Biochemist: The target is a bacterial glutathione S-transferase domain protein.

Target sequence: MIILHIAKRKDWEDGLEKGEYSPRSLSFEGFIHCSTAEQIINIANANFKNEKGLVLLCIDSSKVKAEIHFEKGGREYYPHIYGPLNLDAVVKTCEFEPGLDGNFSLPAGVEELVRLFK

Starting minibinder: MRLTEEERREIERLARRLARRAPREVFRRFVRGVERLADRVEAGEIGAAHVWDLTYMFDDPEARRLAREYVRVRFKAPSI

A model of the two together, with the target as the first chain:
Amino acid sequence: MIILHIAKRKDWEDGLEKGEYSPRSLSFEGFIHCSTAEQIINIANANFKNEKGLVLLCIDSSKVKAEIHFEKGGREYYPHIYGPLNLDAVVKTCEFEPGLDGNFSLPAGVEELVRLFK
Amino acid sequence: MRLTEEERREIERLARRLARRAPREVFRRFVRGVERLADRVEAGEIGAAHVWDLTYMFDDPEARRLAREYVRVRFKAPSI
Repeated sequence: MIILHIAKRKDWEDGLEKGEYSPRSLSFEGFIHCSTAEQIINIANANFKNEKGLVLLCIDSSKVKAEIHFEKGGREYYPHIYGPLNLDAVVKTCEFEPGLDGNFSLPAGVEELVRLFK
Repeated sequence: MRLTEEERREIERLARRLARRAPREVFRRFVRGVERLADRVEAGEIGAAHVWDLTYMFDDPEARRLAREYVRVRFKAPSI
């Protein structure tokens, strides 16, 4: 299945250079925060409102080498990747920019990608 | 955004637990930082990720966990 992650462009580019993606949450919390397609826009609007310089990573969960656990974050369960993210698990990247109201929408092609990987 | 009496009590309980697990100046900086950012988050000027990032100022993992709980209750926001 496809799981989604909001990355800072700088962190994603650093991951491309080093051969694996390791955001700050991995060292501080032990995992990478992810969302399903149904969760990602609510997460983006609440946590990243008006934030520029973001990239949406579309991840094929079956290709992730680290363990994935669905864990409670508030009222819902979210996918968490418990280790560095291998780059070959990332099947699509999209620029992820807020609209004029500071809120986000799914980039083109993401819904179709999610359906194909059911 | 208004907090209920129950939420207010939970925040106070979390603050007391957090204060016992961190240096006093780190704890004070955290609470002050949370409140400094609160108006901007509640007004929709910035996202809550800026507040979640404050939890990383604690060296102790249990303090970081308590700080995340503090933020979750204070803002009623989903974790990123």

Structural biologist: All structures and binding outcomes here are predictions, with no affinity measurements behind them.

Biochemist: What do the binder substitutions A48V, Y56F and I80M do in the first round?

Structural biologist: They are predicted to weaken binding greatly, leaving no reliable bound arrangement. Originally, binder A48 in helix 3 makes backbone hydrogen bonds with target A46 and N47. Binder Y56 rests against target R24, F28 and E29 and hydrogen-bonds to E29, while the terminal I80 grazes target H33, I43 and N47. Phenylalanine lacks tyrosine's hydroxyl, which may matter, but the three effects cannot be separated.

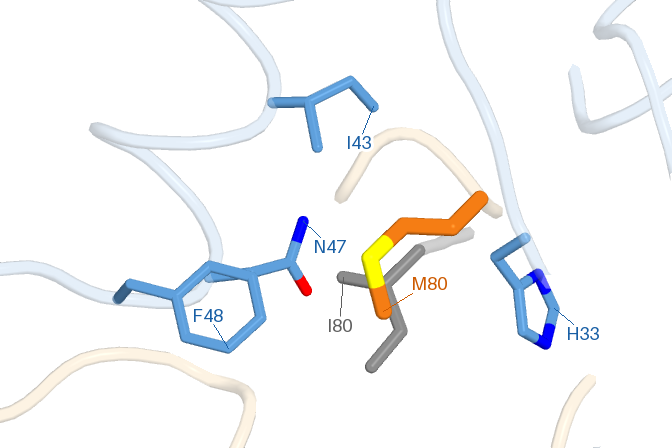
Binder I80M with target H33, I43, N47 and F48, showing the old side chain in gray, the new in orange and target residues in blue. Throughout, dashed lines are the polar contacts of just the one model drawn; some don't hold up in repeat predictions, and the text doesn't count them.

Biochemist: What about R64E, in helix 4 of the starting design?

Structural biologist: The modelled interface deteriorates. Arginine lies against target F28, whereas glutamate only brushes F28 and E29. The shorter side chain probably covers the ring less well, and it brings negative charge near an acidic residue.

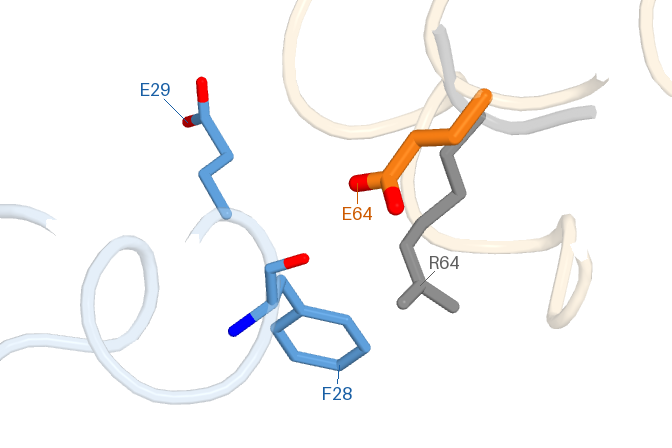
Binder R64E with target F28 and E29.

Biochemist: And A49D, W52N and I80Q together?

Structural biologist: Predicted binding weakens sharply, and no convincing complex forms. Binder A49 normally sits against target N47 and F48, sharing a backbone hydrogen bond with N47, which binder W52 and I80 also touch lightly. Three polar replacements may be costly to bury here, though none can be blamed individually.

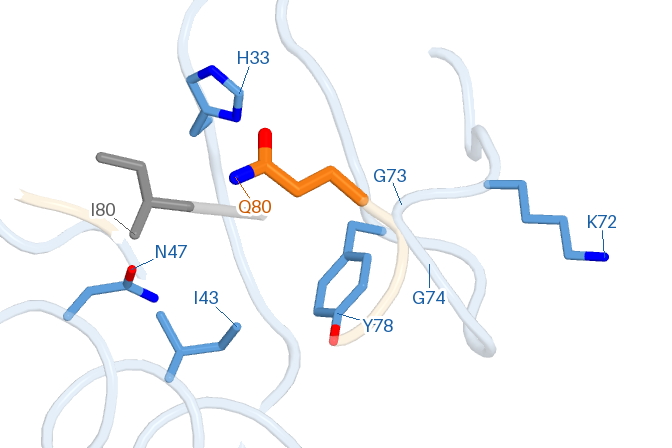
Binder I80Q, overlaid on the earlier pose, with target residues including H33, I43 and N47.

Biochemist: How does W52Y fare, in helix 3?

Structural biologist: It is predicted to strengthen binding and becomes the running best. Tyrosine, like tryptophan, only skims target N47, but binder R72 gains contact with target G74. The smaller aromatic ring may let the binder settle differently, since the local contacts explain little.

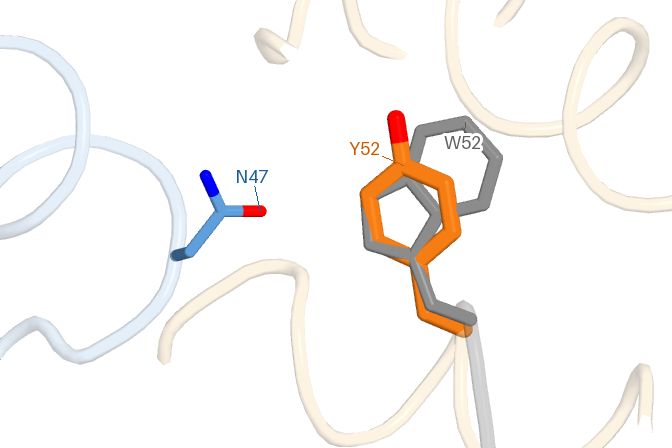
Binder W52Y with target N47.

Biochemist: With Y52 carried forward, what does A48V do alone?

Structural biologist: It weakens predicted binding. Valine keeps the backbone bonds to target A46 and N47 and leans on N47, while binder S79 reaches target G73. However, binder P78 loses its backbone bond to target N47, and binder I80 leaves target F48. The branched side chain may disturb the tail's seating in this setting.

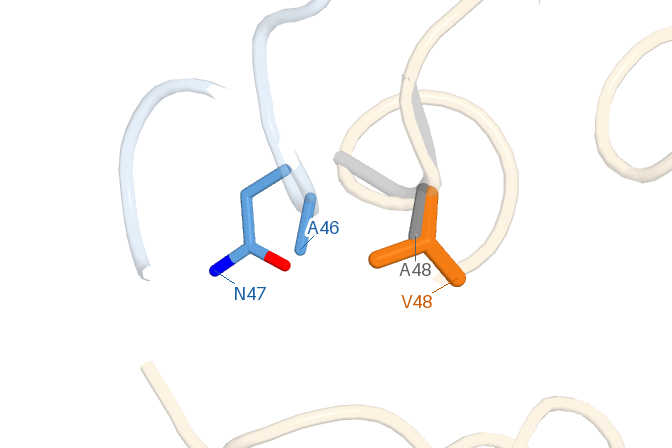
Binder A48V with target A46 and N47.

Biochemist: Suppose A48V comes with S79P and I80W in the tail?

Structural biologist: Predicted binding is essentially unchanged, so the running best stays. Binder P79 meets target G73. Tryptophan keeps isoleucine's contacts, spreads over target H33, I43 and Y78, and adds a backbone bond to target H80. Binder G47 bonds to target E51, and binder D53 forms a salt bridge with target K8. Losses may offset all this, including the bonds to target A46 and N50 and the contact with target G74.

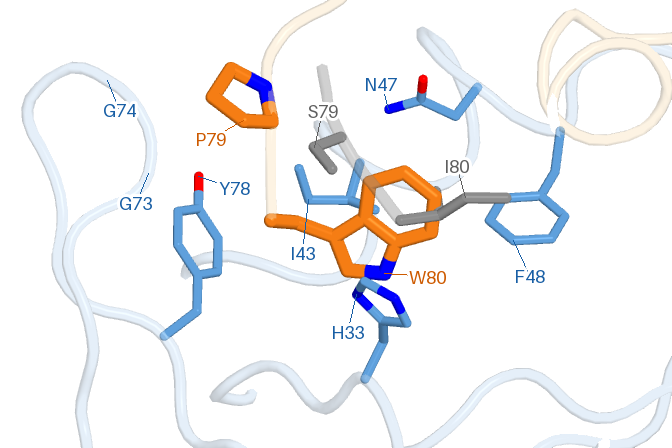
Binder I80W and S79P, with the old binder overlaid on the new pose, near target H33, N47, F48, G73 and Y78.

Biochemist: What happens with T55A, in helix 3?

Structural biologist: The modelled interface deteriorates severely, with no dependable placement of the binder. Binder T55 has no persistent target contact, so contacts do not explain this. It might support the binder's own structure.

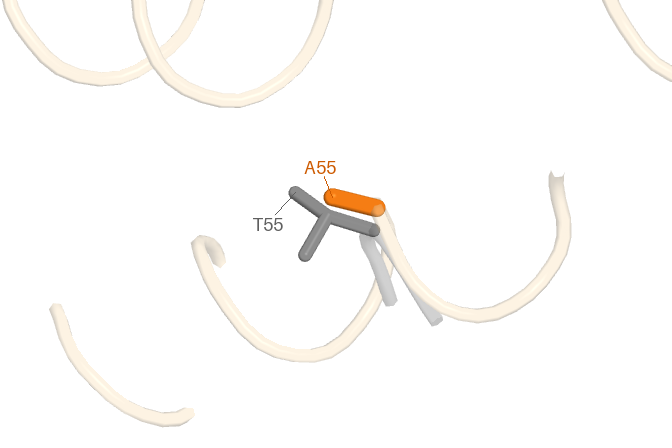
Binder T55A, with no target residue close enough to draw.

Biochemist: And A49S, in the same helix?

Structural biologist: Binding is predicted to weaken. Serine preserves alanine's contacts with target N47 and F48 and adds a hydrogen bond to the N47 backbone, but binder I80 loses its contact with target F48. Here the extra bond may not repay the lost nonpolar packing.

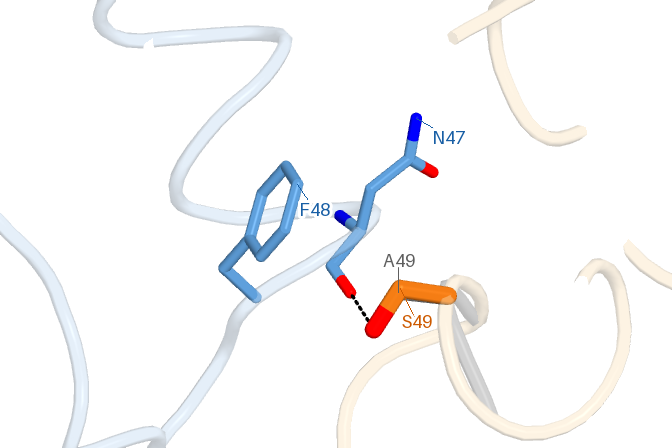
Binder A49S with target N47 and F48.

Biochemist: What does G47S do, in the loop before helix 3?

Structural biologist: It is predicted to weaken binding drastically, and the binder finds no clear position. Glycine lies lightly along target A46, N47, F48 and K49. There may be little room for a side chain, or the turn may need backbone angles that glycine adopts most easily.

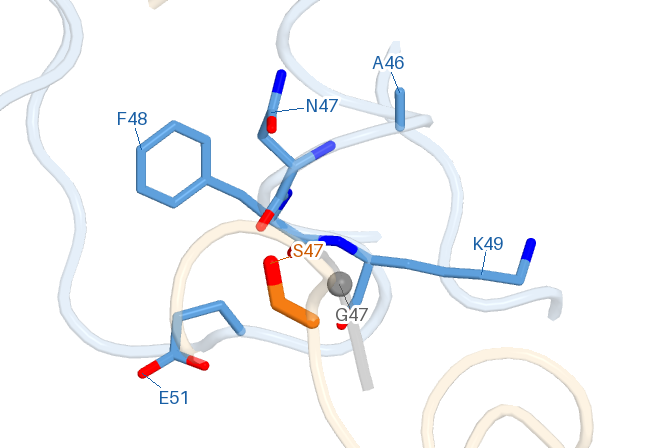
Binder G47S, overlaid on the earlier pose, with target A46, N47, F48, K49 and E51.

Biochemist: How about P78L, in the tail?

Structural biologist: The modelled interface deteriorates greatly. Leucine retains proline's contacts with target I43, A46 and N47 and adds N42, with other gains including a salt bridge to target K8. Yet binder G44 and E45 lose their backbone bonds to target N50, and binder A48 loses its bond to target A46. A larger, more flexible residue may shift the binder out of alignment with that stretch.

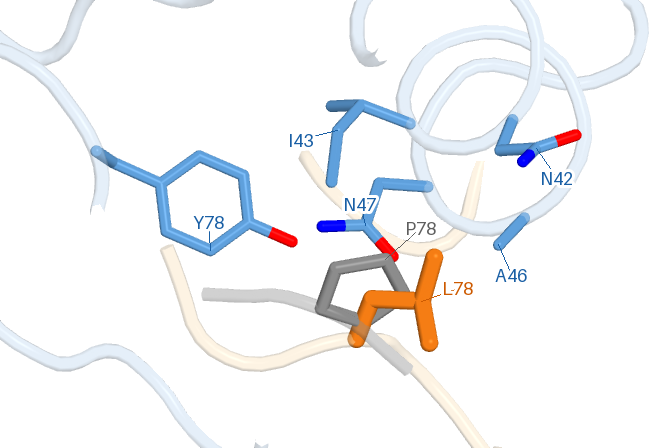
Binder P78L with target N42, I43, A46, N47 and Y78.

Biochemist: What comes of the loop substitution I46Y?

Structural biologist: Predicted binding becomes much weaker, without a credible docked structure. Binder I46 only grazes target K49, so there is little direct contact to lose. Tyrosine's bulk could distort the loop, whose neighboring backbone bonds to target N50.

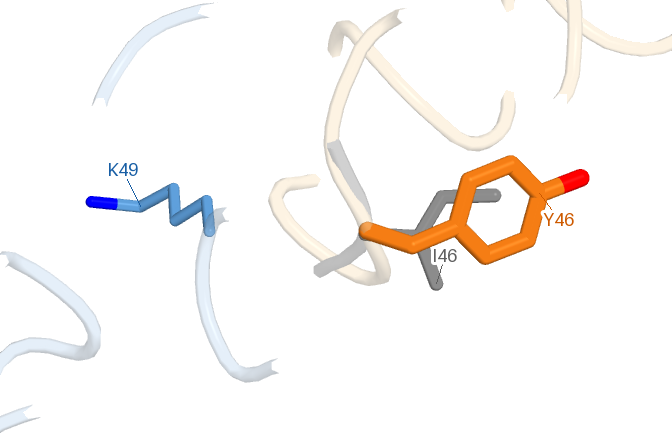
Binder I46Y with target K49.

Biochemist: And L37A, in helix 2?

Structural biologist: The modelled interface deteriorates markedly. Neither residue holds a lasting contact with the target, but binder E45 loses its bond to target N50, while binder S79 gains contact with target G73. Leucine plausibly supplies internal packing that positions the loop.

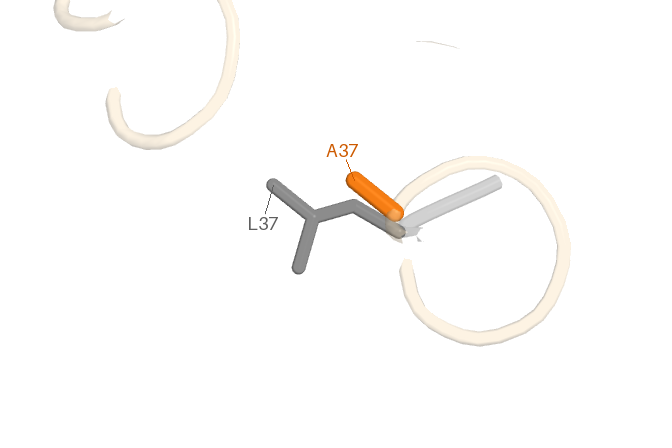
Binder L37A, with no target residue near enough to show.

Biochemist: What does the round with G47W give?

Structural biologist: A large weakening of predicted binding. Glycine's light contact with target residues 46 to 49 gives way to no well-defined complex. Since small serine and bulky tryptophan fare alike, the position seems to need glycine itself.

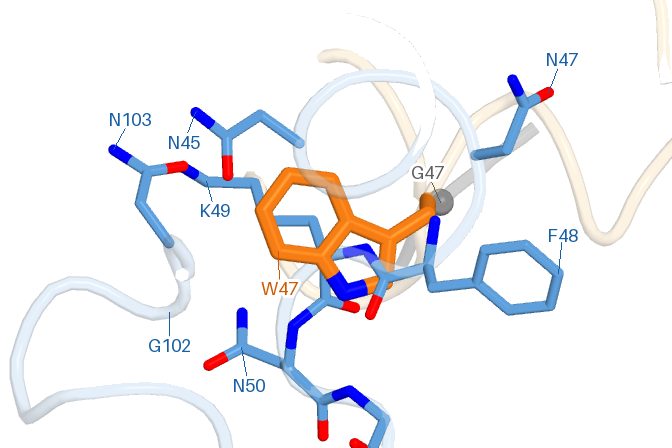
Binder G47W, overlaid on the earlier pose, with target residues including N47, F48, K49 and N50.

Biochemist: What if G47A, A49S and P78D are combined?

Structural biologist: Binding is expected to weaken greatly, and no trustworthy arrangement emerges. All three binder positions normally adjoin target N47. Replacing glycine may strain the turn, and aspartate puts charge where proline covers nonpolar target I43 and A46, but this round isolates neither effect.

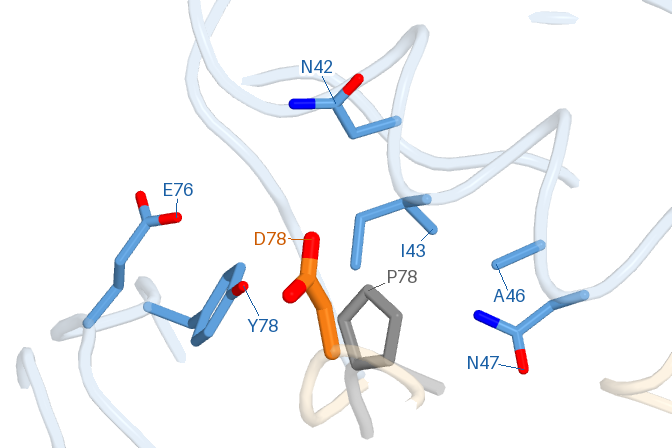
Binder P78D, overlaid on the earlier pose, with target residues including I43, A46, N47 and Y78.

Biochemist: And A43S, A49S and S79A?

Structural biologist: The modelled interface deteriorates. Binder position 43, in helix 2, makes no sustained target contact either way. Binder A79 meets target G73, and binder S49 again adds a bond to the backbone of target N47. Binder I80 gains packing against target H33 but loses target F48, the same loss seen with A49S alone, which suggests a shared cause.

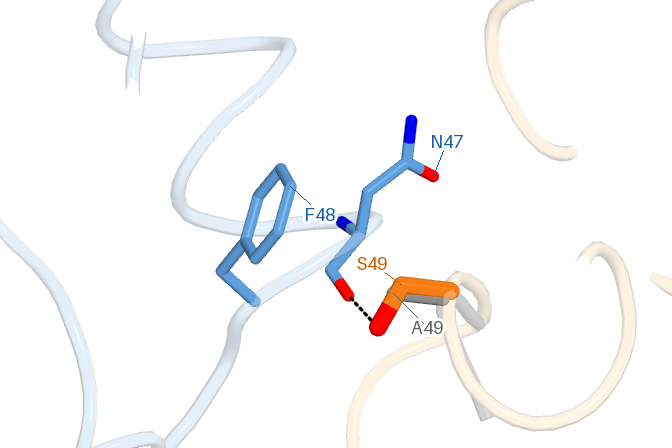
Binder A49S beside target N47 and F48.

Biochemist: What about A48V, A49S and H50P, at the start of helix 3?

Structural biologist: Together they are predicted to strengthen binding greatly, and all three join the running best. Binder V48 and S49 keep the backbone bonds to the target. Proline gives up histidine's hydrogen bond to target E51 and merely brushes target N47. Binder P78 trades target A46 for Y78, and binder I80 stays against target F48 while losing its bond to target H33.

The contacts hardly explain so large a gain. Proline often suits a helix's first turn and may preorganize this segment. A48V and A49S each weaken predicted binding alone, but H50P never appears alone, so the credit belongs to the combination.

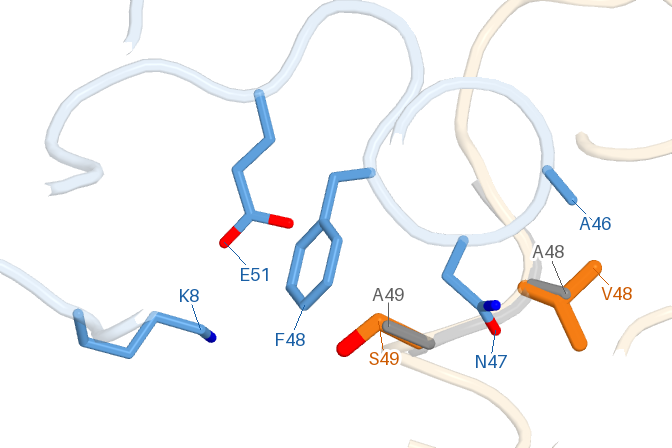
Binder A49S and A48V with target K8, A46, N47, F48 and E51.

Biochemist: On that background, what do V26A, S79P and I80W do?

Structural biologist: They weaken predicted binding and are not kept. Binder P79 settles against target G73 and G74, and tryptophan extends isoleucine's footprint to target H33, I43, Y78 and H80. However, binder R72 loses target G74, and binder P78 moves from target Y78 back to A46. The new tail may displace useful contacts, or V26A, in helix 2 and without stable target contact, may loosen the fold.

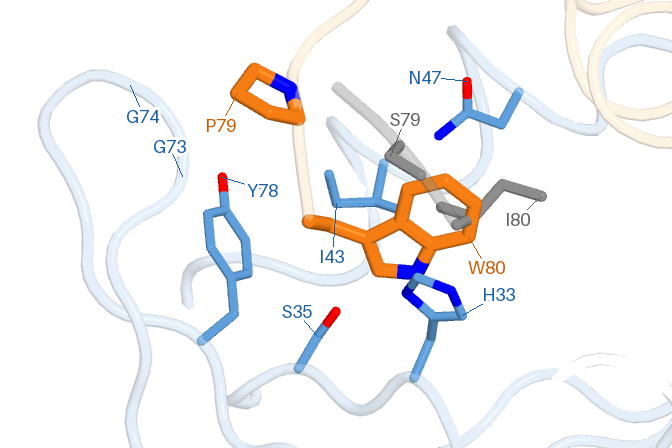
Binder I80W and S79P, with the old binder overlaid on the new pose, near target H33, I43, G73, G74 and Y78.

Biochemist: Which design is best overall?

Structural biologist: The one carrying W52Y, A48V, A49S and H50P. Its modelled interface is well defined, and it is predicted to bind far better than the start.

Final sequence: MRLTEEERREIERLARRLARRAPREVFRRFVRGVERLADRVEAGEIGVSPVYDLTYMFDDPEARRLAREYVRVRFKAPSI

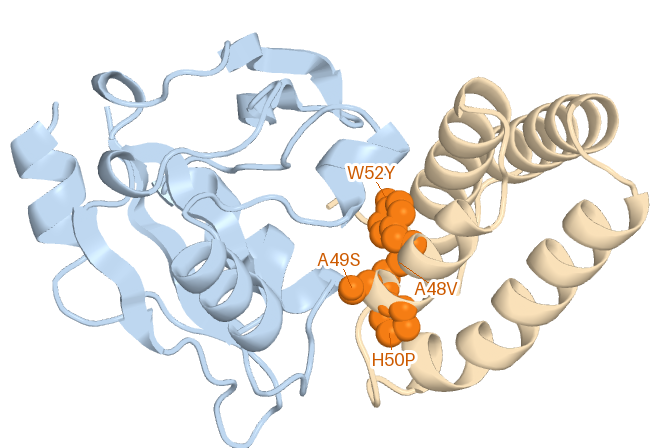
The whole final complex, with the target pale blue, the binder pale orange and side chains that differ from the start as orange spheres.

Biochemist: So what does this target want from a binder?

Structural biologist: The predictions favor a precisely shaped backbone along target residues 46 to 50. Binder G44 and E45 bond to target N50, binder G47 to target K49, binder V48 to target A46 and N47, and binder S49 to target N47. The preferred binder has isoleucine at 46, glycine at 47, valine, serine and proline together at 48 to 50, and tyrosine at 52.

At target R24, F28 and E29, they favor aromatic and positive side chains: binder Y56 covers the patch, binder R64 lies against F28, and binder R68 forms a salt bridge with E29. Further along, binder R72 meets target G74. The tail does best with proline at 78 against target I43 and Y78, and a hydrophobic residue at 80 against target N47 and F48.

They disfavor a side chain at binder position 47, tyrosine at 46, glutamate at 64, leucine at 78, and trimming L37 or T55 to alanine. Extra contacts alone do not ensure stronger predicted binding, particularly when they cost backbone bonds or existing tail packing.